A phenylalanine on a surface loop was the most distinctive residue of this site on a sulfur carrier protein from Simiduia. The binder was an antibody Fv, numbered sequentially along each chain. All structures were computed, and every effect came from comparing predicted interfaces, not from measurement.

Target: MLSLQINNQPVQAPAQSPLAEVLAQWPALPSQYAVAVNGQFVPRHQYSNFHLHDGDQIDVVVPVSGG

Starting design: VH: QVQLKQSGPGLVQPSQSLSITCTVSGFSHTSYLIHWVRQSPGKGLEWLGVISDNGITGYNTPFTSRLSINKDNSKSQVFFKMNSLQSNDTAIYYCARQDFLSEDIRFYWGQGTLVTVSA VL: DILLTQSPVILSVSPGERVSFSCRASQSVDYLLHWYQQRTNGSPRLLIKYASTLMDGIPSRFSGSGSGTDFTLSINSVESEDIADYYCQQLDGGLSTFGAGTKLELK

Backbone model:
Amino acid sequence: MLSLQINNQPVQAPAQSPLAEVLAQWPALPSQYAVAVNGQFVPRHQYSNFHLHDGDQIDVVVPVSGG
Amino acid sequence: QVQLKQSGPGLVQPSQSLSITCTVSGFSHTSYLIHWVRQSPGKGLEWLGVISDNGITGYNTPFTSRLSINKDNSKSQVFFKMNSLQSNDTAIYYCARQDFLSEDIRFYWGQGTLVTVSA
Amino acid sequence: DILLTQSPVILSVSPGERVSFSCRASQSVDYLLHWYQQRTNGSPRLLIKYASTLMDGIPSRFSGSGSGTDFTLSINSVESEDIADYYCQQLDGGLSTFGAGTKLELK
Repeated sequence: MLSLQINNQPVQAPAQSPLAEVLAQWPALPSQYAVAVNGQFVPRHQYSNFHLHDGDQIDVVVPVSGG
Repeated sequence: QVQLKQSGPGLVQPSQSLSITCTVSGFSHTSYLIHWVRQSPGKGLEWLGVISDNGITGYNTPFTSRLSINKDNSKSQVFFKMNSLQSNDTAIYYCARQDFLSEDIRFYWGQGTLVTVSA
Repeated sequence: DILLTQSPVILSVSPGERVSFSCRASQSVDYLLHWYQQRTNGSPRLLIKYASTLMDGIPSRFSGSGSGTDFTLSINSVESEDIADYYCQQLDGGLSTFGAGTKLELK
């Protein structure tokens, strides 16, 4: 099991989990969003092949209120 | 309206570092990204990297070993530093703002900084 | 990384002709592919976002199509003001790549 954080919330995932599988468990995402791991953006086409490691910090960024 | 102003040197000797500051002014209701793009006659537009308003970065892979992008939000400044310049790094370097997570994906370009690396 | 390959390098056409610009991605970018025009001494101008959505203020003679790996920008009747360089761009999650561009010139 990997110990991860998503938006500062602890999450457990199977070893070797790609980012896509972890994101599939996250609440429904809006049409506009981005993901970063350890402060670096990950493009959507890499989600299925981006393998997570124990202690990874994941940021799921969604639109904030704007004008 | 957010506006961008660039400063930095125009002439760099081989193997030296390039530093450019992009000052972001104006008010934005949305999160934004500052992209760095360069343009040369032989290569056209080349994306180099990005930083978000909260410090998340991304880099074009060939540049990861020699490029860093940082910021100081208290001064509304983004700093571009690239090491080990060679003559083929001669280009106009732009910072560009993009509203983050918006239907408007348009880049709003700074005025550009012409950087010449002497032979 | 995503490689965007634009072809041809130069398009030479007569006014009024239809022209097509090709952009091929090394792997699927879904619809996250955008087209820019850059005239001499001008800043790049976004023409088409998300493969096929025409930006406000861009003439209707421009259109885009494709998804995944193969994308096309078309001008159905070239005008002299269309003489420019054209770039495709992939933009995803803050990351980006540009193609090397296609120059449009008049015969």

At the start, that phenylalanine, target F41, lay against heavy-chain L33, V50, S52 and I56 and light-chain L95. Light-chain D92 formed a salt bridge with target R44. Each candidate was made from the best design so far, called the reference, and compared with it.

The light-chain L91D mutant showed enhanced predicted binding. In CDR-L3, the leucine had made no stable target contact, and the aspartate only grazed target Q32. Neighbouring light-chain D92 gave up its salt bridge but gained hydrogen bonds with target H45 and the R44 backbone, so the benefit may have been indirect. This candidate became the reference.

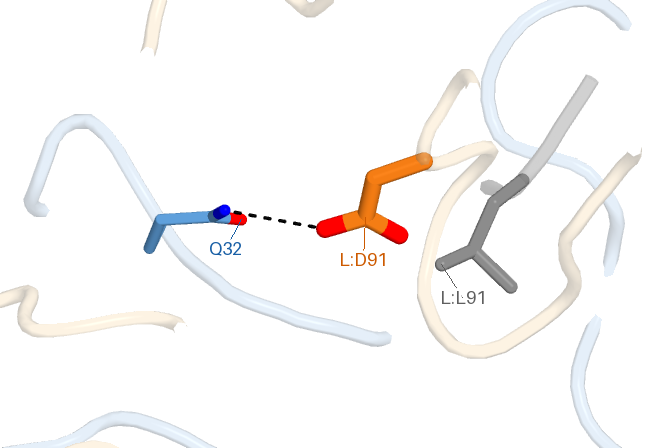
Light-chain L91D near target Q32, with the old side chain in gray, the new one in orange and the target in blue. Here and below, any dashes link polar atoms that lie close in one sampled model; the text follows the consensus of the predictions, so the two can differ.

Introduced into the binder, light-chain D92R severely compromised the modelled affinity. The aspartate had rested against target P43, R44 and H45, hydrogen bonding to the last two. With arginine, the complex could not be modelled reliably. A positive charge probably suited neither the nearby R44 nor backbone groups that favor a hydrogen bond acceptor.

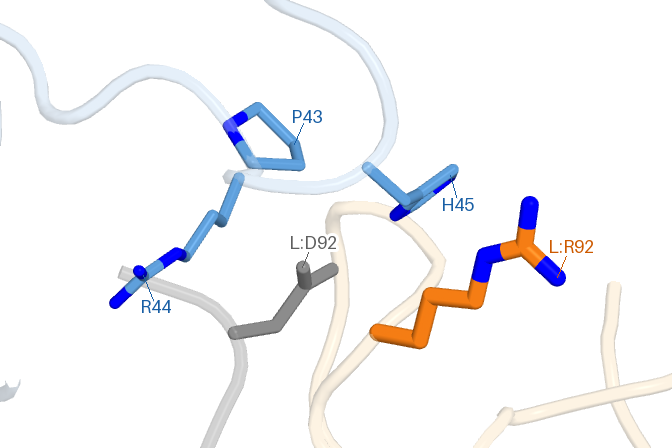
Light-chain D92R laid onto the earlier pose, beside target P43, R44 and H45.

After heavy-chain I56M, the expected affinity was about the same. The CDR-H2 isoleucine had covered target A36, Q40, F41 and D59, and methionine exchanged Q40 for G39 while keeping the rest. One nonpolar side chain apparently stood in for another, and the reference kept isoleucine.

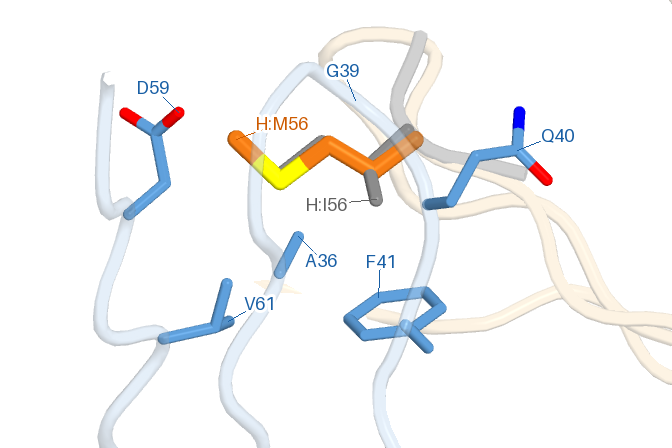
Heavy-chain I56M among target A36, G39, Q40, F41 and D59.

The candidate with heavy-chain F100V and light-chain G93T was a large predicted regression from the reference. The CDR-H3 phenylalanine had leaned on target V61, while the glycine lightly brushed target Y33, A34, R44, Y47 and their neighbours. No dependable binding mode remained. Valine may have been too short, or threonine too bulky for such close quarters, but the effects could not be separated.

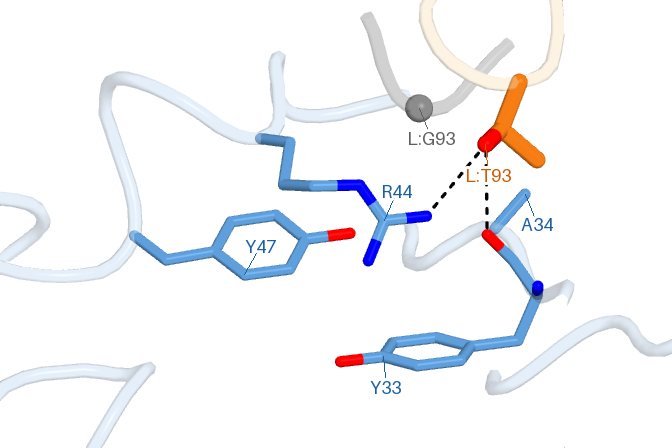
Light-chain G93T near target Y33, A34, R44 and Y47.

For the heavy-chain I56E mutant, computed binding was greatly diminished. Isoleucine's contacts with target A36, Q40, F41 and D59 gave way to an uncertain pose. Since methionine had been tolerated, the likely problem was a negative charge set against nonpolar surface and close to the acidic D59.

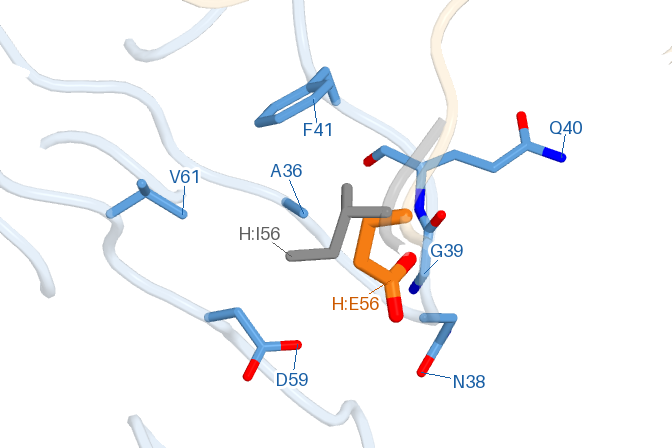
Heavy-chain I56E laid onto the earlier pose, near target A36, Q40, F41 and D59.

Heavy-chain S31G conserved the predicted affinity. The CDR-H1 serine had held no lasting contact, and glycine came just within reach of target V64. The side chain seemed to contribute little, and the edit was not kept.

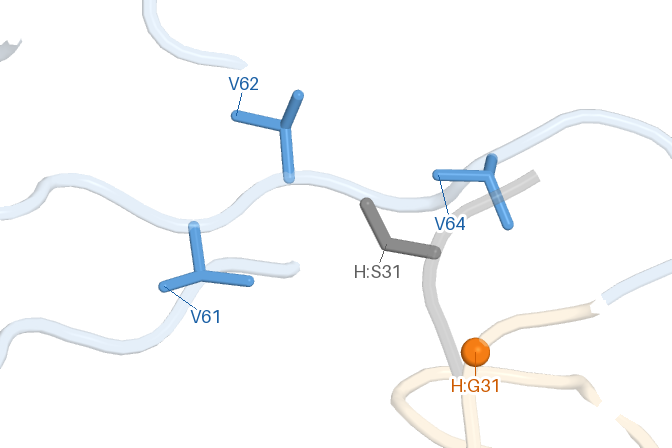
Heavy-chain S31G near target V61, V62 and V64.

After heavy-chain S52W with light-chain D91L, the modelled affinity was much lower. The serine had sat against target F41 and the aspartate at the fringe of target Q32, and the candidate had no convincing pose. Tryptophan may have crowded F41, although undoing the earlier light-chain edit could also have contributed.

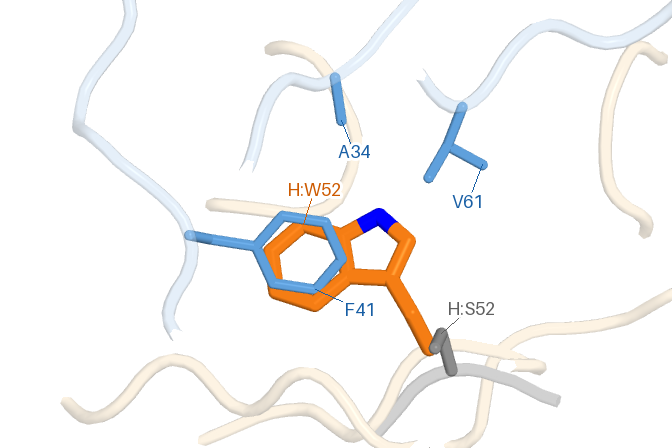
Heavy-chain S52W laid onto the earlier pose, beside target A34, F41 and V61.

Heavy-chain S31A brought essentially no predicted change from the reference. Neither serine nor alanine engaged the target consistently, and new contacts from heavy-chain F100 to target Q32 and Y33 gave no evident advantage. Serine stayed in place.

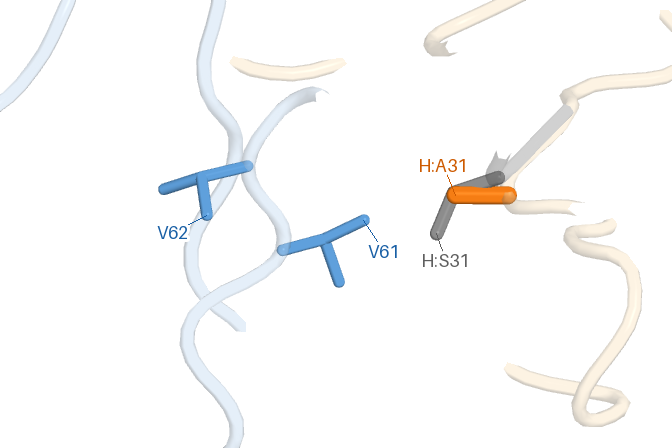
Heavy-chain S31A near target V61 and V62.

In the light-chain Y50F/G94E mutant, computed binding was enhanced. Removing the CDR-L2 tyrosine's hydroxyl cost a hydrogen bond to target Q32, and the phenylalanine made no regular contact. In CDR-L3, where glycine had only skimmed target A34, glutamate lay against target F41 and formed a salt bridge with R44. Heavy-chain F100 also reached target F41, and heavy-chain L101 reached V61, though a few other contacts lapsed. Glutamate's nonpolar stem and charged tip offered a plausible explanation, but neither edit was tested alone. Both entered the reference.

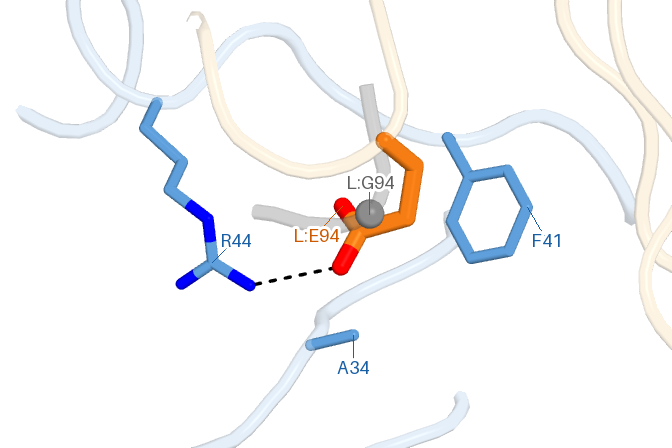
Light-chain G94E beside target A34, F41 and R44.

Introducing light-chain D92M heavily compromised the expected affinity. Aspartate had hydrogen bonded to target H45 and to the backbone of R44 and H45, whereas methionine retained only a contact with P43. The salt bridge from light-chain E94 disappeared too. Together with the arginine result, this suggested a need for a short hydrogen bond acceptor at the start of the target's helix.

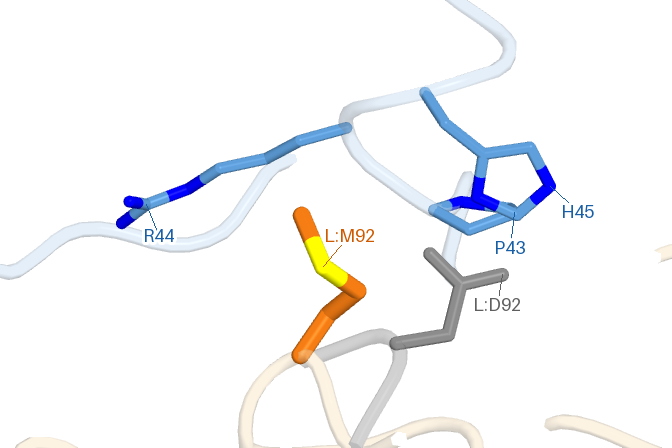
Light-chain D92M beside target P43, R44 and H45.

After heavy-chain S52T, the predicted affinity was far lower. Both residues touched target F41. Heavy-chain I56 lost target Q40 and heavy-chain L101 lost V61, while light-chain L95 regained F41. These modest shifts did not explain so large a drop, though there may have been no room for even an extra methyl group.

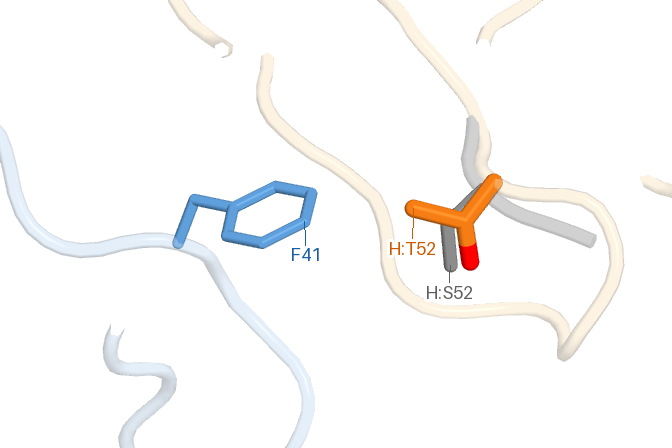
Heavy-chain S52T against target F41.

Heavy-chain L33I was a major computed step back from the reference. The CDR-H1 leucine had pressed against target F41, and isoleucine left the pose undetermined. As the two are equal in size and similarly nonpolar, branching closer to the backbone probably spoiled the fit.

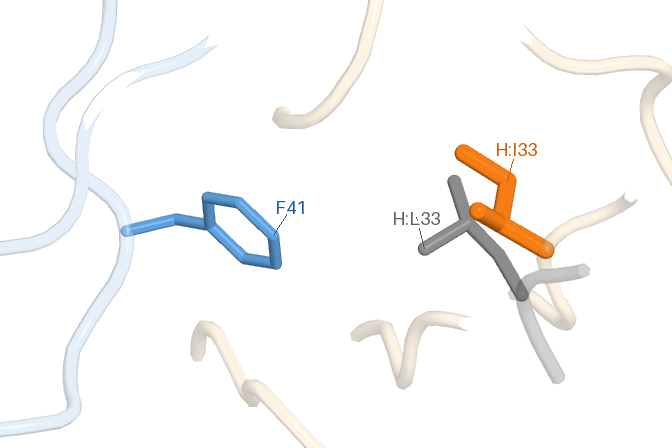
Heavy-chain L33I against target F41.

The mutant combining heavy-chain S52W and light-chain E94G had sharply diminished predicted binding. Serine and glutamate had both contacted target F41, with glutamate also pairing with R44, and no trustworthy pose emerged without them. Tryptophan was again confounded by a second edit, but crowding would agree with the threonine result.

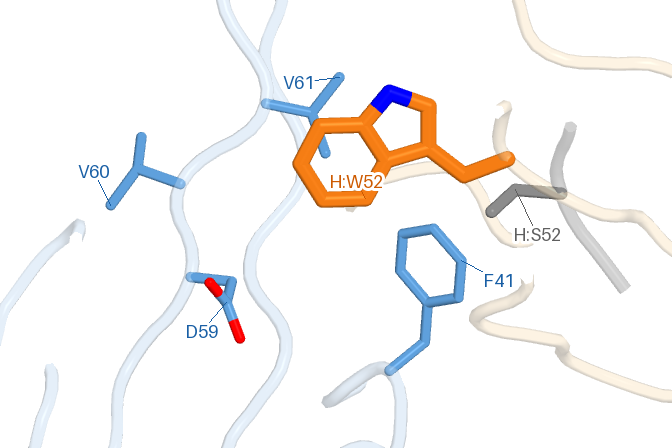
Heavy-chain S52W near target F41, D59, V60 and V61.

Once introduced, light-chain L95F improved the modelled affinity. In the reference, this CDR-L3 leucine reached only target P43, whereas phenylalanine spanned F41, V42 and P43. The broader ring appeared to cover this nonpolar stretch well enough to outweigh losses elsewhere, including a hydrogen bond from light-chain D92 to the target H45 backbone. The edit was carried forward.

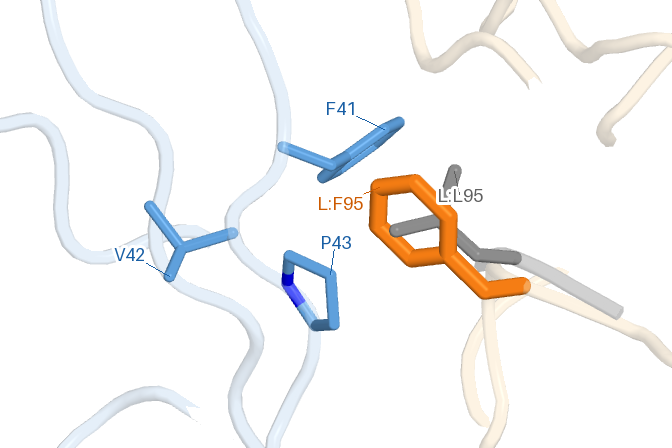
Light-chain L95F along target F41, V42 and P43.

After light-chain F95V, the computed affinity was much lower. Valine kept target P43 but lost F41 and V42, supporting the idea that this position benefited from a large side chain.

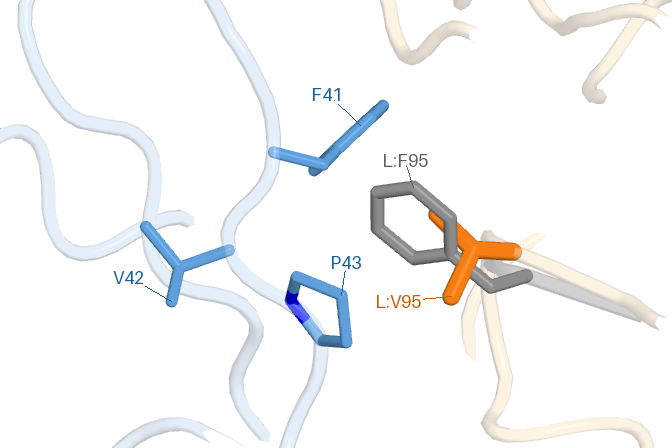
Light-chain F95V along target F41, V42 and P43.

Heavy-chain Q98E/F100W was predicted to fall far behind the reference. Neither glutamine nor glutamate made a persistent target contact. Phenylalanine had nestled against target A34, F41 and V61, while tryptophan left the first two and spread across Q32, Y33, V61, V62 and P63. Heavy-chain L101 lost target Y33 and P63. The larger ring may have displaced its neighbour, though the added charge could also have been responsible.

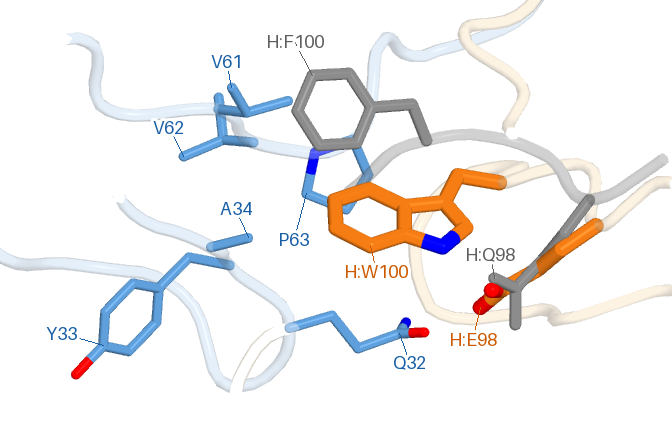
Heavy-chain Q98E/F100W, with the old binder laid onto the new pose, near target Q32, Y33, A34, V61, V62 and P63.

The best design overall carried light-chain Y50F/L91D/G94E/L95F with an unchanged heavy chain. Its interface was confidently modelled, and its predicted binding was far better than at the start.

Final design: VH: QVQLKQSGPGLVQPSQSLSITCTVSGFSHTSYLIHWVRQSPGKGLEWLGVISDNGITGYNTPFTSRLSINKDNSKSQVFFKMNSLQSNDTAIYYCARQDFLSEDIRFYWGQGTLVTVSA VL: DILLTQSPVILSVSPGERVSFSCRASQSVDYLLHWYQQRTNGSPRLLIKFASTLMDGIPSRFSGSGSGTDFTLSINSVESEDIADYYCQQDDGEFSTFGAGTKLELK

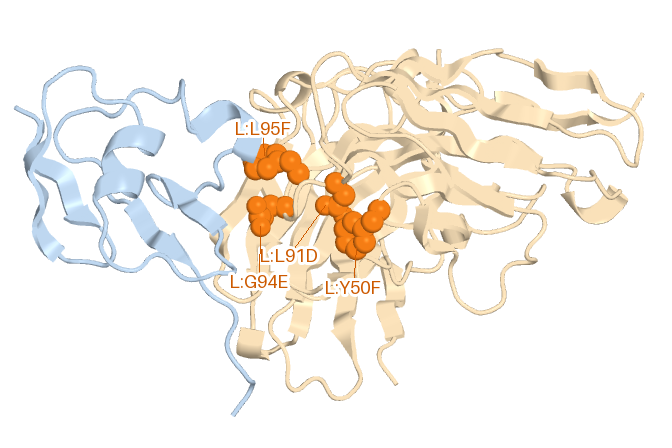
The final complex, with the target in pale blue, the binder in pale orange and the side chains that differ from the start as orange spheres.

The predictions favored a closely fitted enclosure around target F41: leucine at heavy-chain 33, a small serine at heavy-chain 52, isoleucine or methionine at heavy-chain 56, and phenylalanine at light-chain 95. Heavy-chain T57 anchored this loop through backbone hydrogen bonds, while heavy-chain F100 and L101 covered the adjoining nonpolar surface. Around target R44 and H45, the favored designs were acidic, with light-chain D92 accepting hydrogen bonds and light-chain E94 supplying a salt bridge. Aspartate was also preferred to leucine at light-chain 91, and heavy-chain 31 tolerated each small residue tried.

The changes to avoid, on these predictions, were added bulk at heavy-chain 52, altered branching at heavy-chain 33, negative charge at heavy-chain 56, a long basic or nonpolar residue at light-chain 92, and a small one at light-chain 95. Replacing heavy-chain F100 or light-chain G93 also looked risky, although those edits were only tried in pairs.